# Shaping a minibinder against a DUF5329 protein

The surface covered by this binder lies on a DUF5329 domain-containing protein from Gammaproteobacteria. It combines a helical face bearing lysines, a histidine and a tyrosine with neighbouring loops that present serines, an asparagine and a methionine.

Target sequence: MRIFTGERARWLMAAGIAVLAMATNVQAQTTPQAAQEIKGLLDFVEHSQCQFVRNGTEYPAPQARQHLEKKLNYLEGKNMVSSAEDFIDLAATKSSMSGKAYEVRCAAGSQPASSWLKAELQRQRQRQPH

Starting minibinder, 82 residues: PPEPDPPEPDTPQKRAIIGRFERILDRLEEMDANKKSMDGPEAEAELDALAAEADRIKATYPLTRYAQAYYKYVLGEVAFLQ

Predicted starting complex, target first:
Amino acid sequence: MRIFTGERARWLMAAGIAVLAMATNVQAQTTPQAAQEIKGLLDFVEHSQCQFVRNGTEYPAPQARQHLEKKLNYLEGKNMVSSAEDFIDLAATKSSMSGKAYEVRCAAGSQPASSWLKAELQRQRQRQPH
Amino acid sequence: PPEPDPPEPDTPQKRAIIGRFERILDRLEEMDANKKSMDGPEAEAELDALAAEADRIKATYPLTRYAQAYYKYVLGEVAFLQ
Repeated sequence: MRIFTGERARWLMAAGIAVLAMATNVQAQTTPQAAQEIKGLLDFVEHSQCQFVRNGTEYPAPQARQHLEKKLNYLEGKNMVSSAEDFIDLAATKSSMSGKAYEVRCAAGSQPASSWLKAELQRQRQRQPH
Repeated sequence: PPEPDPPEPDTPQKRAIIGRFERILDRLEEMDANKKSMDGPEAEAELDALAAEADRIKATYPLTRYAQAYYKYVLGEVAFLQ
């Protein structure tokens, strides 16, 4: 039975179409507001000057941003992300392979990456000028 | 109504490149299906090796738009498992 091969082909064709017309083709799954919030979180990660712990290994912030962006692209190709909360829960919380929670280590201390990003999401929402 | 995309040119090299990405994806799916038994340094090293193989293919060959989508999907699945 070749179920996985057929699913991969379907998702790759959808991902290819999304790459060619991404801004217009994501409106059904990810709203412009959710996409903007996720970008704000990725920018926050990149400029945090914290270390990110994944499976016991520390990574500098730009590498963590790149890793999270790759996970996001994968999840978007599967239509699994409709909100910034989905991004945090599915991409930024834990390793899918090991189940170990991602941690962030900043000058002030260490905490789960999920809690850290949820707090930042709330701060960004409270600062929107409208 | 939308028209189908034109067929990509079919060459043995293009087929071989897609086949290499498909083998990487088959292994990633196997690792995902067995993740309870693959939680350790060997699994992490294999994920890195699979991403490095995908990067080597991209660095070695000009990729069609279709093959570039495979490349991005491979890296995404590696990151998802990491």

All the structures and binding outcomes described here came from computation, and none was measured. Each mutant was made from the parent sequence, meaning the best design up to that point, and compared with it.

## The binder's third helix and its neighbours

A79Y replaced a small residue near the end of the binder's third helix. The alanine lay against target K70 and K71, and its backbone hydrogen-bonded to target H67. The predicted effect was strongly negative. Tyrosine kept the hydrogen bond but lost K71, and the binder moved, giving up other contacts with target K70 and Y74. The ring was probably too bulky for such a close approach.

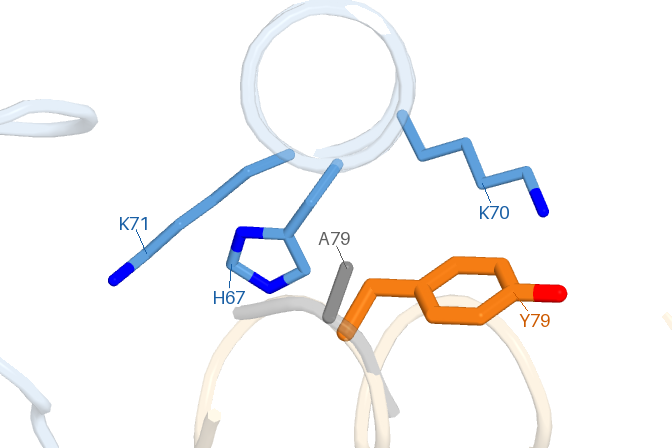
A79Y, with the old side chain in gray, the new one in orange, and target H67, K70 and K71 in blue. Throughout, dashed lines are the polar contacts of just the one model drawn; some don't hold up in repeat predictions, and the text doesn't count them.

E44Y and L81T were made together. Binder E44, in the second helix, touched target N55, while L81, in the third, rested on target M97 and made backbone hydrogen bonds to S95 and M97. The pair had a large negative predicted effect. Y44 added contact with M97 and T81 kept the leucine's partners, so these contacts do not explain the drop, and neither substitution can be blamed alone.

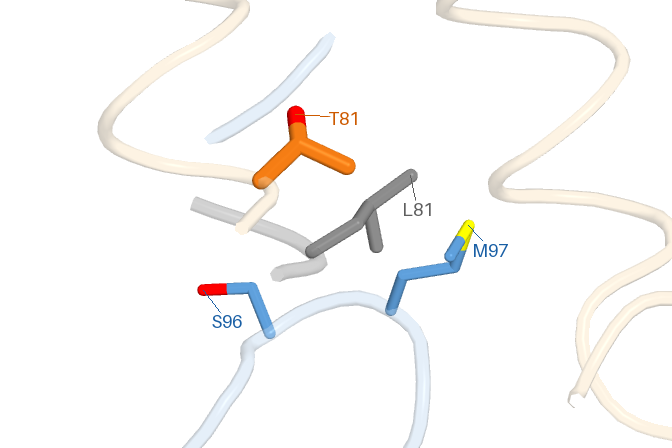
L81T beside target S96 and M97.

F80M exchanged a third-helix ring that touched target Y74, L75 and S96 for a flexible side chain. Here the predicted effect was positive, and M80 entered the parent sequence. Methionine kept Y74 and L75, reached target K71 and added a backbone-to-backbone hydrogen bond with S96, although binder L81 and Q82 lost some backbone bonding. A pliable hydrophobic chain may fit between the target's helix and loop better than a rigid ring.

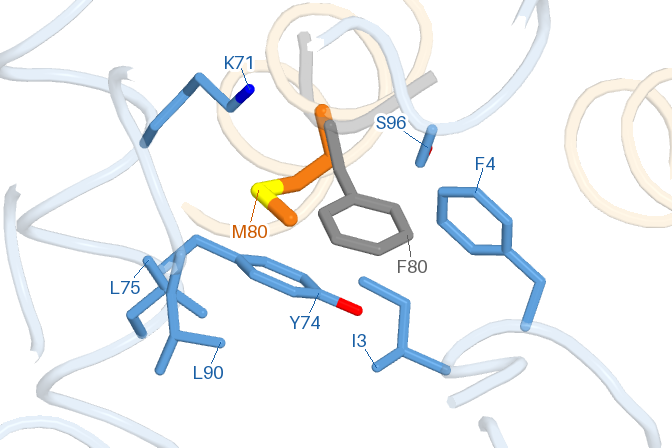
F80M among target I3, F4, K71, Y74, L75, L90 and S96.

A79L changed the alanine that now touched target K70 and still hydrogen-bonded to H67. Its predicted effect was sharply negative. Leucine contacted target H67, K70 and K71, but the backbone hydrogen bond disappeared, and binder Y73 and L75 came away from the target helix. The extra volume probably pushed the binder out of position.

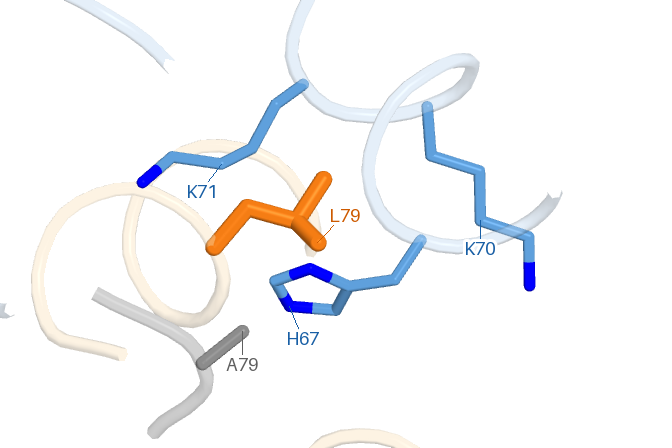
A79L with target H67, K70 and K71.

A79I put a beta-branched residue in place of the same alanine, next to target H67 and K70. A large negative effect was predicted. Isoleucine also reached target K71 and Y74, yet it lost the same hydrogen bond and neighbouring contacts as leucine. Since aromatic and aliphatic replacements alike fared badly, size was the likely problem.

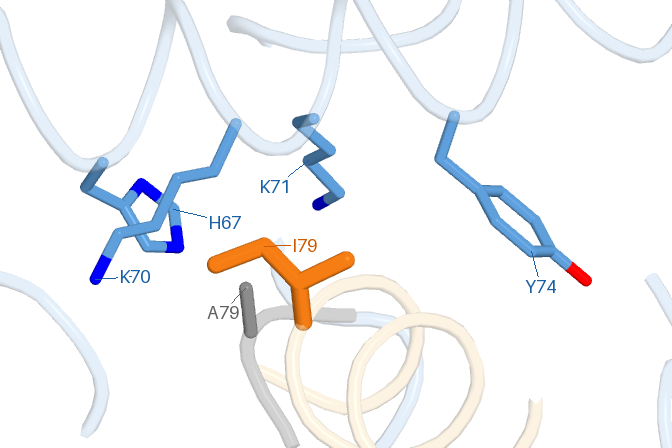
A79I with target H67, K70, K71 and Y74.

## Around the target's N55 and M97 loops

E44F replaced the second-helix glutamate that lay against target N55. The predicted effect was positive, and the substitution was carried forward. Phenylalanine retained N55 and extended to target M97, plausibly covering the methionine with a nonpolar surface that a carboxylate could not offer. Tyrosine had reached the same partners, so that earlier setback could have come from its hydroxyl, from L81T or from the different parent sequence.

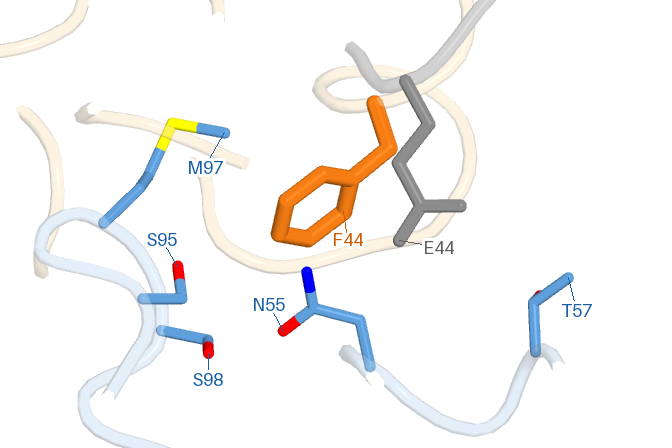
E44F among target N55, T57, S95, M97 and S98.

Q82K altered the binder's C-terminal residue, which touched target H67 and hydrogen-bonded through its backbone to target N55. This mutant's predicted effect was strongly negative. Lysine kept the N55 bond and added one to target S95, but it left H67, and binder K35 and M80 lost bonds to the backbone of target S96. A neutral amide may suit the space beside the histidine better than a longer, charged chain.

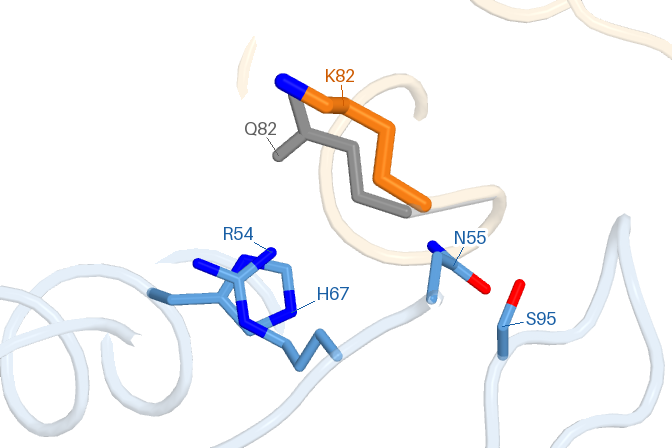
Q82K near target R54, N55, H67 and S95.

F44V shortened the binder side chain that spanned target N55 and M97. The effect, as predicted by the model, was negative and large. Valine only grazed target N55, T57 and Y59 and no longer met M97. Being hydrophobic was apparently not enough without the ring's reach.

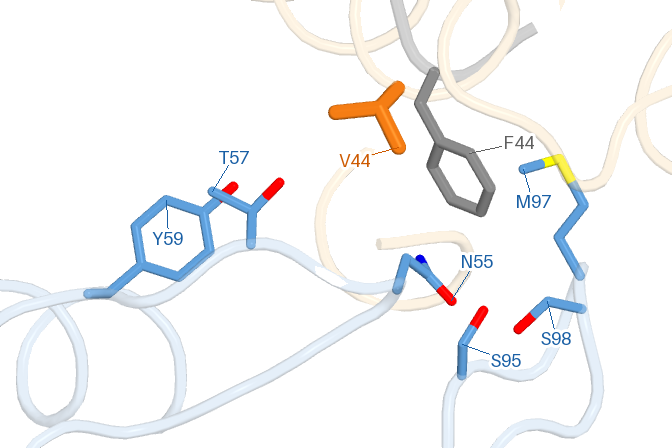
F44V with target N55, T57, Y59, S95, M97 and S98.

F44N swapped that same ring, lying on target N55 and M97, for a small amide. The predicted effect was again heavily negative. Asparagine made only glancing contact with target R54 and Y59, and binder Q82 lost target H67. Like valine, it seemed too short to bridge the loops.

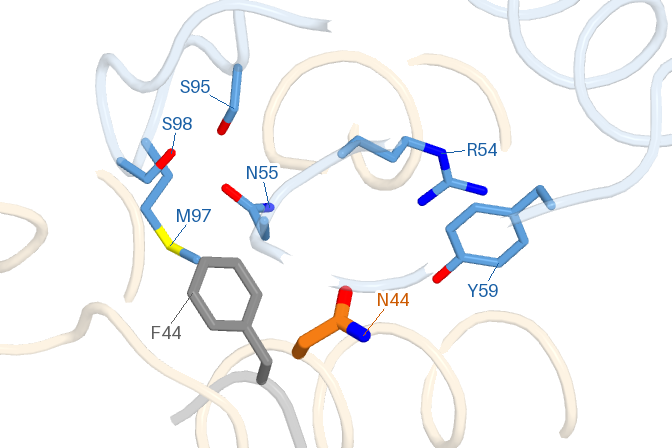
F44N with target R54, N55, Y59, S95, M97 and S98.

A43L enlarged the adjacent second-helix alanine, which only brushed target M97. It had a strongly negative predicted effect. Leucine made fuller contact with M97, but binder L47 lost that methionine and binder D39 lost target S98. The new side chain may have displaced packing that was already useful.

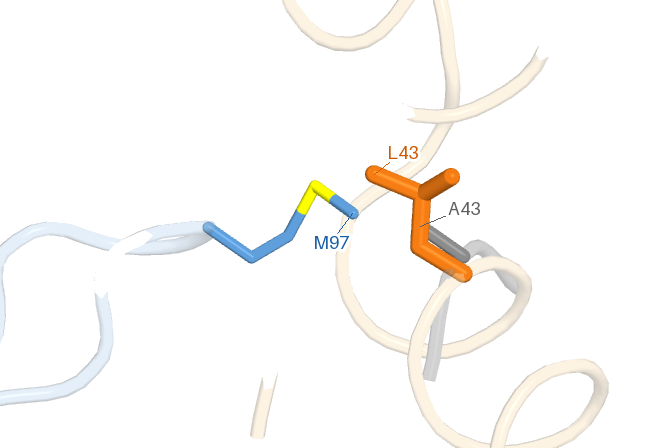
A43L beside target M97.

## The target's N-terminal segment

E29D trimmed a methylene from a first-helix glutamate that touched target F4 and formed a salt bridge with target R8. The predicted effect was neutral, and the parent sequence kept E29. Aspartate had no lasting contact with the target, which suggests that the salt bridge contributed little, although a new hydrogen bond from binder Q82 to target H67 may have offset the loss.

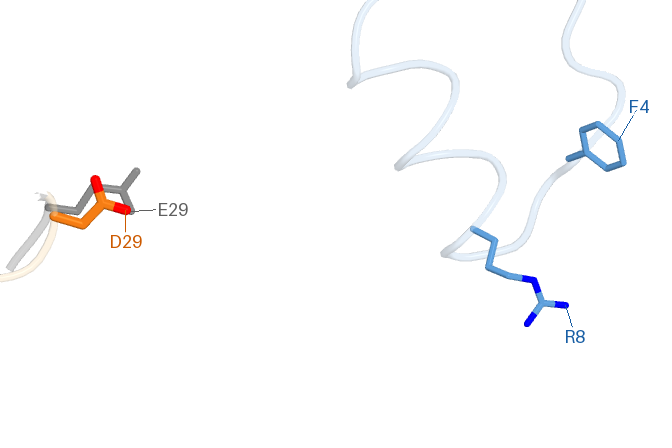
E29D with target F4 and R8.

## The helical face around target Y74

P7N and E77R came as a pair. Binder P7 sat in a loop with no stable target contact, and E77, in the third helix, leaned on target Y74. Their joint predicted effect was positive, and both were kept. N7 stayed unengaged and R77 stayed on Y74, while binder Q82 gained a hydrogen bond to target H67 and contacts with target R8 and L12 fell away. Removing the acid beside Y74 may have helped, but neither substitution was tested alone.

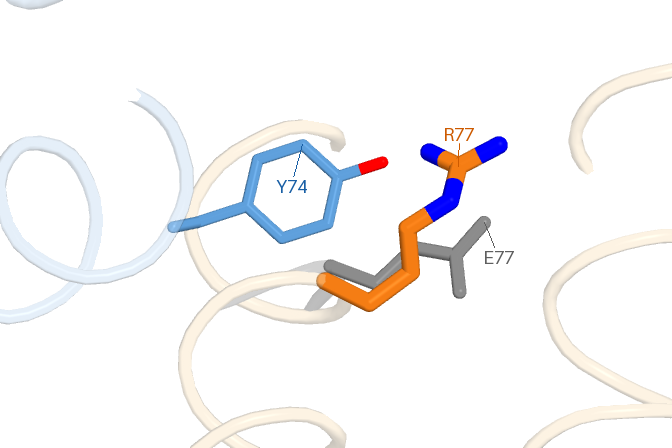
E77R beside target Y74.

Y73E and R77F changed two third-helix residues that both touched target Y74, with Y73 also meeting target K78. Together they gave a negative predicted effect. Both new residues contacted Y74 and E73 formed a salt bridge with K78, but binder D39 lost target S98 and A79 lost target K70. An exposed charge pair may have been a poor trade for the tyrosine's broad surface.

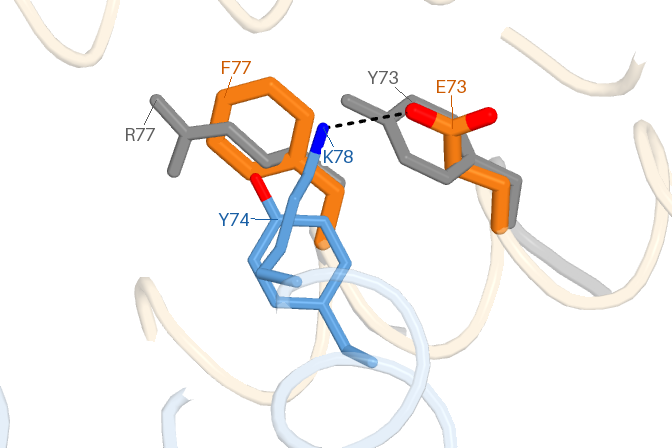
Y73E and R77F with target Y74 and K78.

R77F was then made alone, replacing the arginine against target Y74. The predicted effect was negligible, so R77 remained. Phenylalanine held the same contact, though binder Q82 lost its hydrogen bond to target H67. This pointed to Y73E, alone or in combination with F77, as the source of the preceding decline.

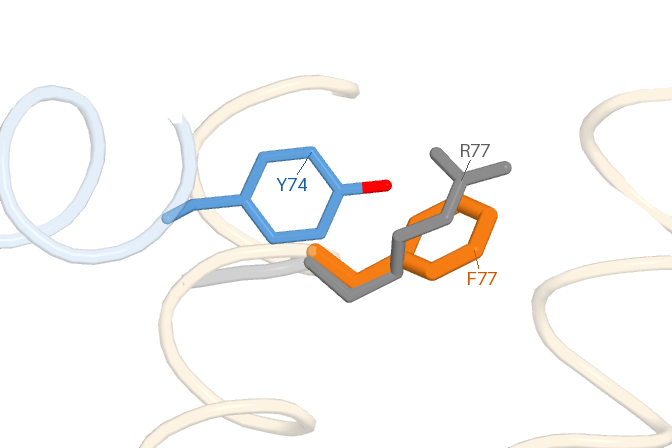
R77F beside target Y74.

D39Y and M80Y introduced tyrosines at a binder loop residue touching target S98 and at the methionine lying against target K71, Y74 and L75. The predicted effect of this mutant was negative. Y39 added target M97, while Y80 traded K71 for packing against target S96, much like the original phenylalanine. That fits a preference for a flexible chain at position 80, but D39Y could also have been responsible.

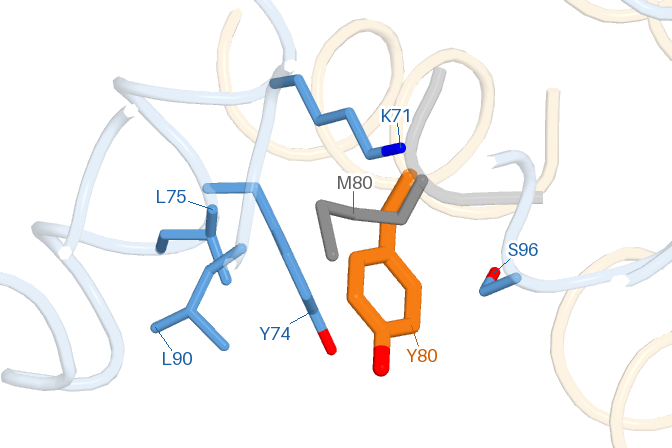
M80Y among target K71, Y74, L75, L90 and S96.

R77K exchanged the arginine on target Y74 for another positively charged residue. Essentially no effect was predicted, and the parent sequence was unchanged. Lysine also lay against Y74, so this position seemed to accept either a long basic chain or an aromatic ring.

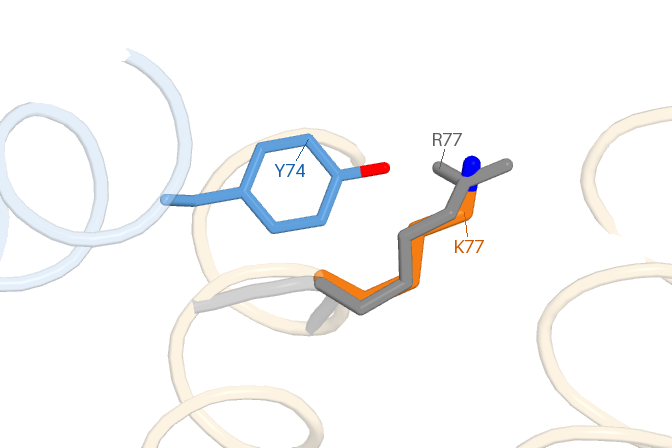
R77K beside target Y74.

## The interface as a whole

The best design carried P7N, E44F, E77R and F80M. Their combined predicted effect relative to the start was strongly positive, and the interface was modelled with confidence.

Final sequence: PPEPDPNEPDTPQKRAIIGRFERILDRLEEMDANKKSMDGPEAFAELDALAAEADRIKATYPLTRYAQAYYKYVLGRVAMLQ

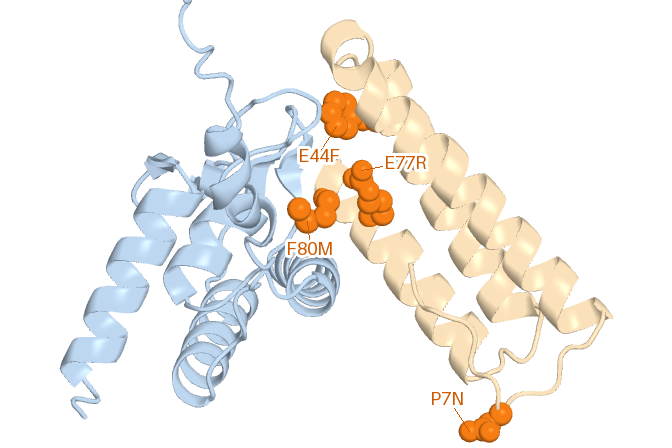
The final complex, with the target in pale blue, the binder in pale orange and the side chains that differ from the start as orange spheres.

The predictions favored a binder whose C-terminal stretch fits closely between the target's helix and loops. That meant a small alanine at 79 beside target H67 and K70, a flexible methionine at 80 against target K71, Y74 and L75, and glutamine at 82 next to H67. Binder L81 covered target M97, and the backbone of this stretch hydrogen-bonded to target N55, H67, S95 and S96.

On either side, they favored phenylalanine at 44 to span target N55 and M97, and retaining tyrosine at 73 against target Y74 and K78. Arginine, lysine and phenylalanine served about equally at 77, while the salt bridge from 29 appeared dispensable. The changes to avoid, on these predictions, were added bulk at 79 or 43, short side chains at 44 and lysine at 82, with more tentative evidence against glutamate at 73, tyrosine at 80 and threonine at 81.